# Side-chain swaps in a nanobody against a Chlamydiota immunity protein 40 domain

The target is an Immunity protein 40 domain-containing protein from Chlamydiota, possibly a single domain of it.

Target sequence: MLKQKIKEKIIQKAISLEKYGINDLAWSKEDAKSLINAIMKDEIGILGGDVYKLTLNRLEPLCDNWSCEPIGTGSEEEYYSKSKSESLKYIENYPIQSGEEILFSITFTEKIG

Starting nanobody, numbered sequentially: DVQLVESGGGLVQPGGSLRLSCAASGRTFSTKAMGWFRQAPGKEREFVVAIASDGSTIDAVSLEGRFTISRDNAKNTVYLQINSLRPEDTAVYYCASSLVNISRYLRNPIFYFYWGQGTLVTVSS

All structures here are computational predictions, and all outcomes come from scoring their interfaces rather than from measurement.

## CDR3 and the target segment around T109

The first candidate carries N101F/Y105F, and the modelled interface deteriorates sharply. In the starting design, N101 forms a backbone-to-backbone hydrogen bond with target T109, while Y105 rests against target L47 and T107. The variant has no reliable docked position, so neither swap can be singled out.

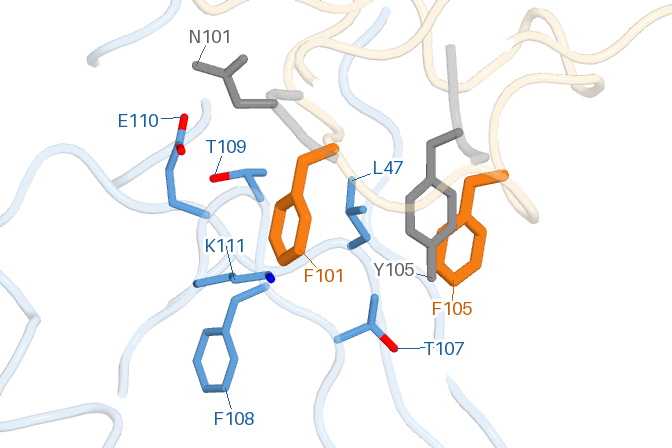
N101F/Y105F near target L47, T107 and T109, with old side chains gray, new ones orange and target residues blue. Dashes in these pictures mark polar contacts in a single prediction; the text goes by what most predictions agree on, which may be fewer bonds.

I102T, also made on the starting design, is far inferior by the score. I102 lies against target T109 and E110, and with threonine the model cannot place the binder confidently. A smaller, more polar side chain probably covers too little of this surface.

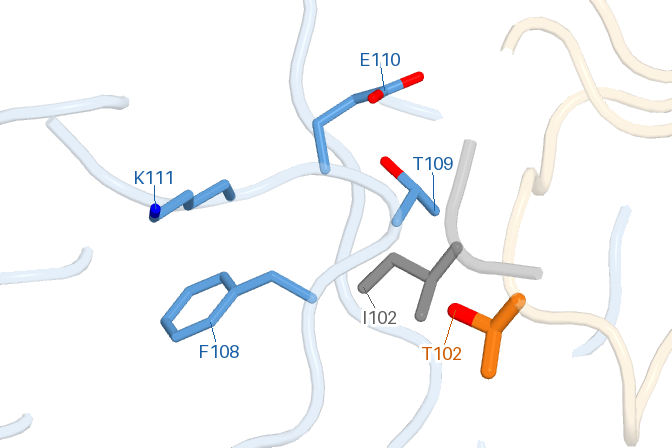
I102T beside target T109 and E110.

With N101Q/F111W, the modelled interface improves. Q101 keeps the backbone bond to target T109 and also reaches target E110. W111 retains the phenylalanine's contact with target L47 and extends to target P70, which binder I110 now touches too. A broad indole ring plausibly suits these nonpolar residues, though either swap could supply the gain. This becomes the best design so far.

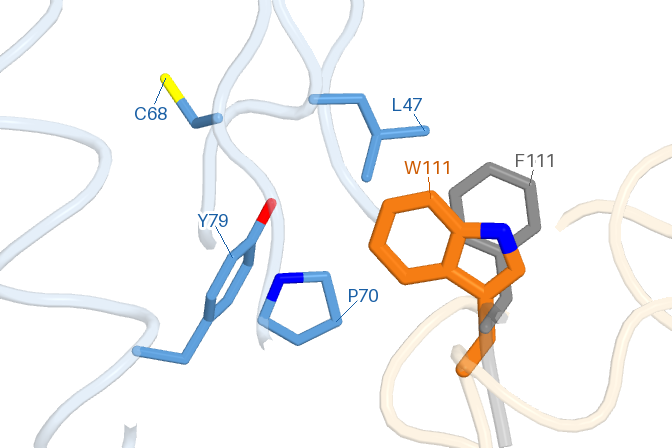
F111W among target L47, C68, P70 and Y79.

Adding I102W gives what is expected to be a stronger binder, and the swap is kept. Where isoleucine touched target T109 and E110, tryptophan lies against E110 and K111 and hydrogen-bonds to the target backbone at F108. Its combination of a wide ring and an NH donor likely explains the gain, which comes despite a lost salt bridge between binder R27 and target E76.

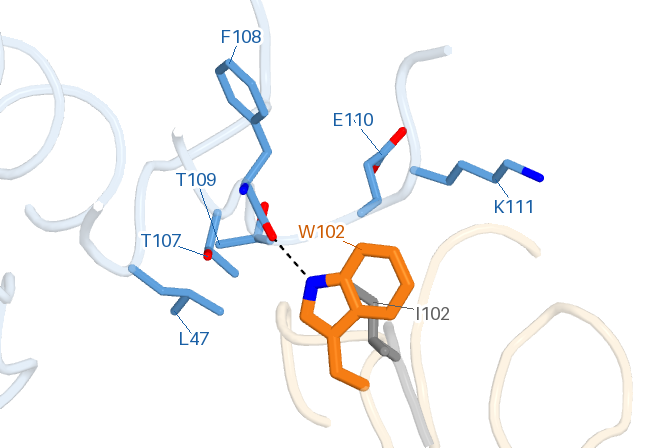
I102W alongside target F108, T109, E110 and K111.

## The aromatics around target L47 and P70

W102G/W111F is predicted to be a much weaker binder than the best design so far. Glycine removes the side chain that engaged target F108, E110 and K111, and phenylalanine shrinks the ring spanning target L47, P70 and Y79. No convincing complex emerges, and either loss could be responsible.

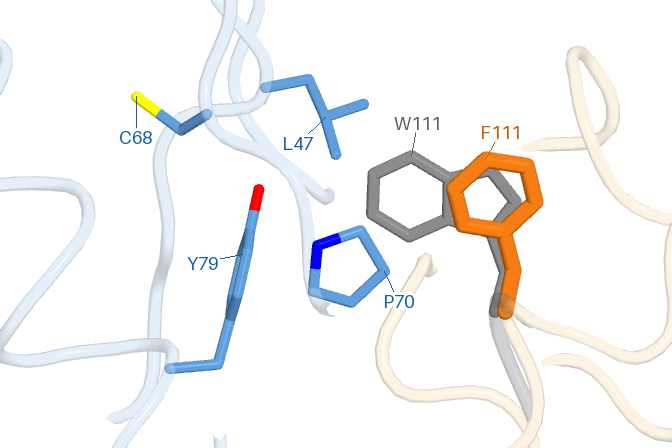
W111F near target L47, P70 and Y79, with the variant overlaid on the earlier design's pose.

The next candidate, W111F/F113A, is also greatly inferior by the score, and its placement is uncertain. F113 normally covers target P70, S75, E76 and Y79, sharing P70 and Y79 with binder W111. Trimming both rings presumably leaves this patch poorly covered.

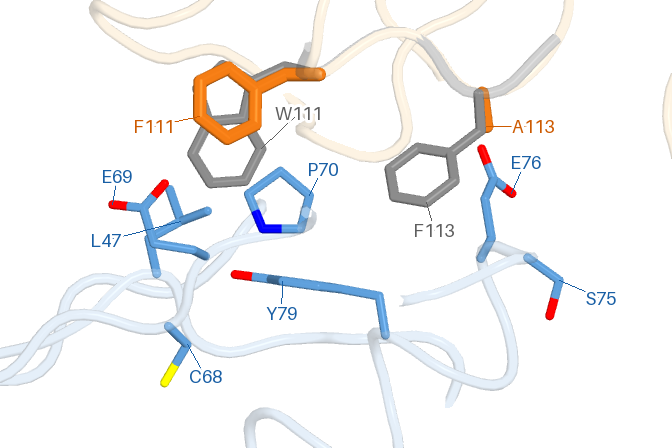
W111F/F113A near target L47, P70, E76 and Y79, superimposed on the earlier design's pose.

Under Y105W alone, the modelled interface deteriorates badly. Tryptophan keeps the tyrosine's contact with target L47 and adds T107, while binder I110 picks up target E69. However, binder L99 loses target T109, binder W111 loses target Y79, and binder R27 loses a salt bridge with target E77. The larger ring may shift the binder enough to loosen its fit elsewhere.

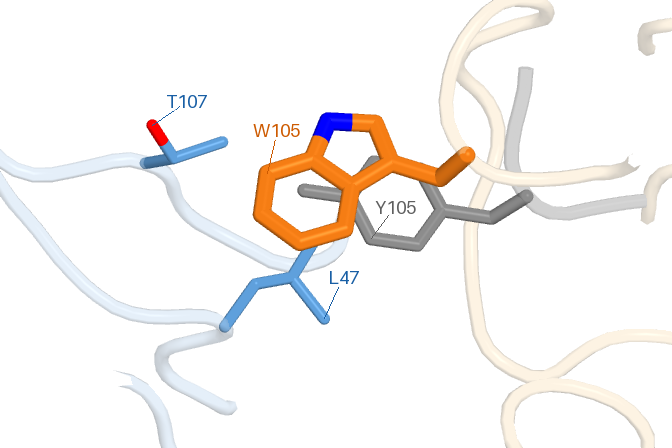
Y105W next to target L47 and T107.

S53T/W111F scores as far inferior, again without a dependable binding position. S53, in CDR2, has no steady contact with the target, whereas W111 bridges target L47, P70 and Y79. Suspicion therefore falls on W111F, which these undocked variants keep having in common. Still, it is not tested alone, and the starting design does dock with F111.

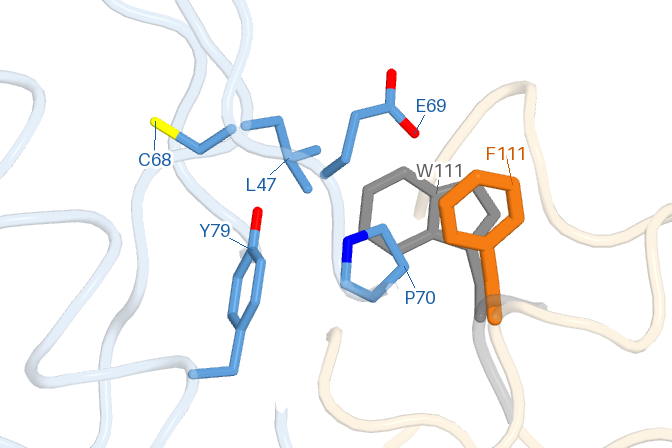
W111F by target L47, P70 and Y79, shown on the earlier design's pose.

## The target's E76 helix and K111 edge

K32R/L99F is superior by the score and becomes the best design so far. R32, in CDR1, preserves the lysine's salt bridge with target E76. F99 touches the same target residues as leucine did: E76, Y79, Y80 and T109. Nearby, binder F113 trades target Y79 for G74.

The contacts alone do not explain the gain. Arginine may pair better with the carboxylate, or phenylalanine may fit more fully against the tyrosines.

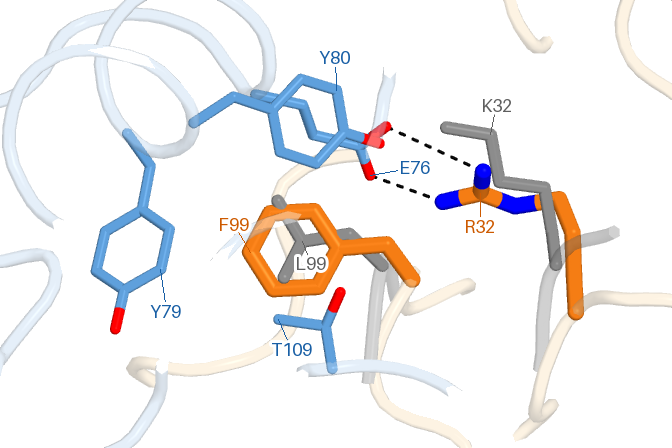
K32R/L99F facing target E76, Y79, Y80 and T109.

With R27H/W102Y, expected binding is much weaker. R27, which by now forms a salt bridge with target E43, gives way to a shorter, mostly neutral histidine with no lasting contact. Y102 touches target L47, T107 and K111 but lacks the tryptophan's hydrogen bond to target F108. Both losses could matter.

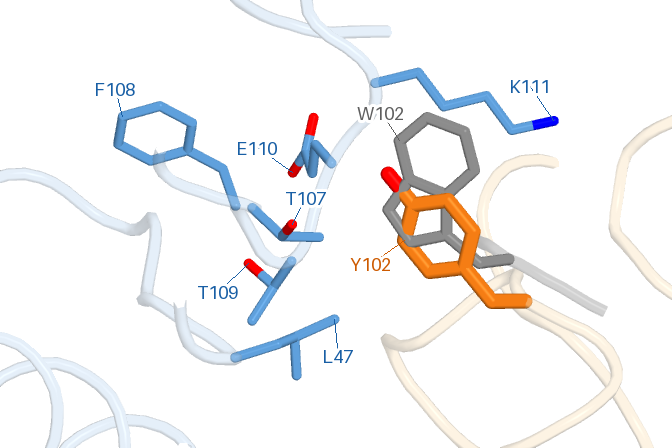
W102Y near target L47, T107, F108 and K111.

The modelled interface also deteriorates steeply with D54Q/W102F. Neutral glutamine gives up the salt bridge from D54 to target K111. F102, whose ring has no hydrogen-bond donor, leaves target F108 and K111 and touches L47 instead. Binder Q101 also loses its backbone bond to target T109 and its contact with E110, suggesting that this stretch of CDR3 has slipped.

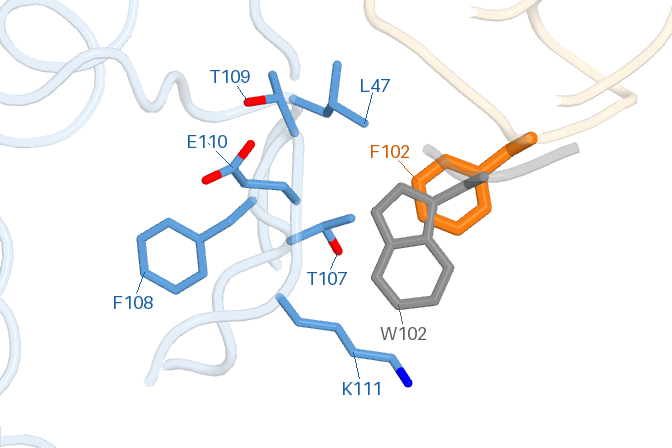
W102F beside target L47 and the segment from T107 to K111.

## CDR1, CDR2 and the flanks of CDR3

T31N/A52L leaves the score essentially unchanged. Neither position holds a steady target contact before or after, which probably explains the tolerance, and binder F113 loses its contact with target G74 at no evident cost. The swaps are not carried forward.

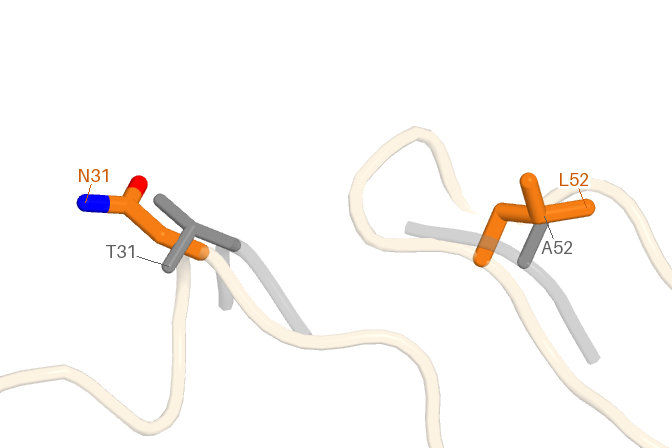
T31N/A52L, with no target residue close enough to be drawn.

R32K/Y105F is predicted to be a weaker binder. K32 still forms the salt bridge with target E76, and F105 still rests on target L47, so the contacts offer no explanation. The cost could lie in replacing arginine's broad charged group or in removing the tyrosine hydroxyl.

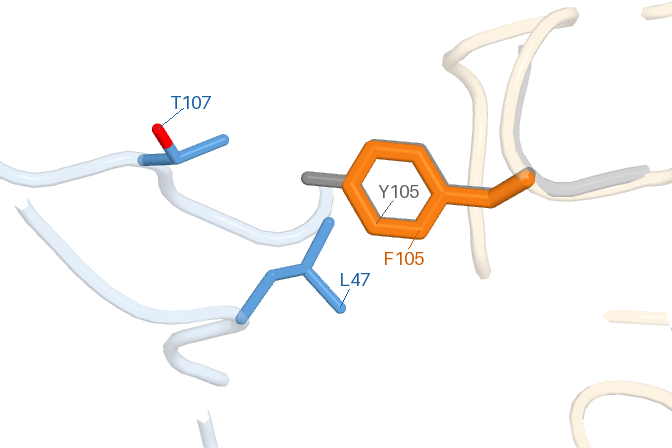
Y105F against target L47 and T107.

For Y105F/F113M, the modelled interface holds about level, and the best design so far stays in place. F105 keeps target L47 and adds T107. Flexible, nonpolar M113 keeps target S75 and E76 but gives up the phenylalanine's contacts with P70 and G74. Since Y105F is tolerated here, R32K looks the likelier cause of the previous decline, although compensation by M113 cannot be excluded.

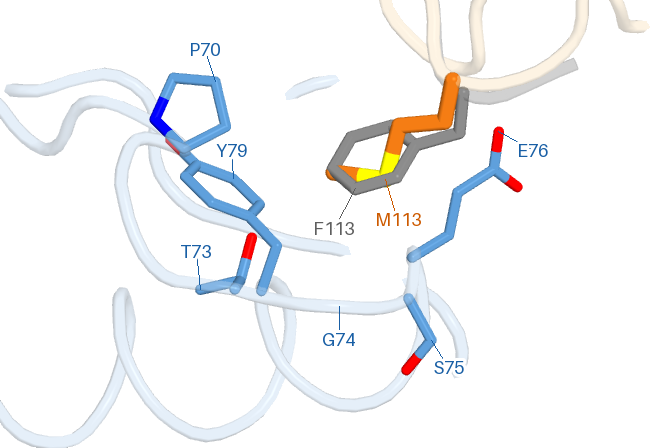
F113M near target P70, G74, S75 and E76.

F99Y on its own is inferior by the score. Tyrosine still touches target E76 and Y79 but loses Y80 and T109, which both phenylalanine and leucine reach. The added hydroxyl probably fits poorly here and displaces the ring.

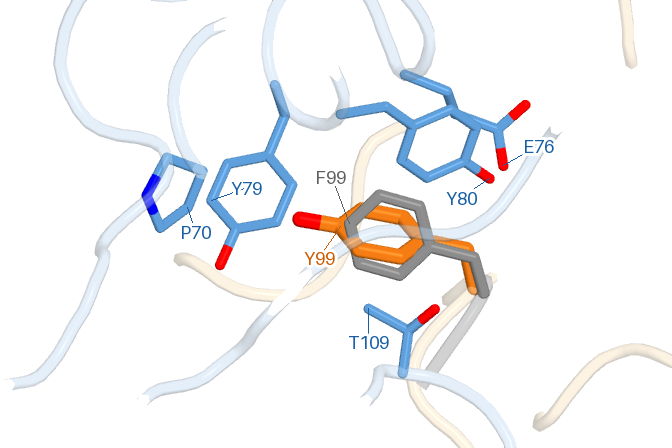
F99Y among target E76, Y79, Y80 and T109.

W102A/R104H is expected to be a far weaker binder. Alanine loses both the hydrogen bond to target F108 and the packing on target K111, and binder Q101 loses target E110. R104 only grazes target T107, and histidine makes no steady contact. Removing the tryptophan is thus the likelier cause, though the swaps are not separated.

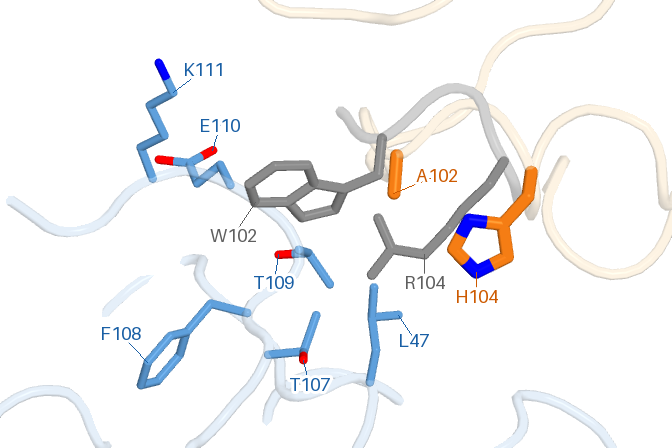
W102A/R104H beside target T107, F108, E110 and K111.

## What this target favors

The best design overall carries K32R/L99F/N101Q/I102W/F111W. It is far superior to the starting nanobody by the score, although confidence in its predicted interface is only moderate.

Best design: DVQLVESGGGLVQPGGSLRLSCAASGRTFSTRAMGWFRQAPGKEREFVVAIASDGSTIDAVSLEGRFTISRDNAKNTVYLQINSLRPEDTAVYYCASSFVQWSRYLRNPIWYFYWGQGTLVTVSS

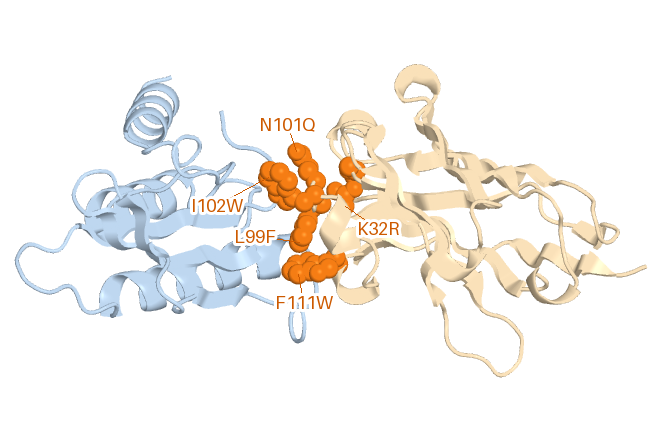
The whole final complex, with the target pale blue, the binder pale orange and side chains that differ from the start as orange spheres.

The predictions favor an interface carried mainly by CDR3. The clearest preference is tryptophan at binder position 102, hydrogen-bonding to the target's F108 backbone and lying against its K111. Beside it, binder Q101 pairs backbones with target T109 and touches E110.

Large nonpolar side chains cover the adjoining surface. Binder W111 spans target L47, P70 and Y79, supported by binder V100 and Y105 on L47 and I110 on P70. Binder F99 fits against target Y79, Y80 and T109, while F113 and Y114 rest on target E76. Phenylalanine at 105 and methionine at 113 are tolerated together.

Complementary charges complete the modelled interface: binder R32 with target E76, binder R27 with target E43, and binder D54 with target K111. They look worth keeping, although none is tested alone.

The single swaps argue against threonine at binder position 102, tryptophan at 105 and tyrosine at 99. The paired swaps, less conclusively, argue against replacing W102 or W111 with anything smaller, even another aromatic.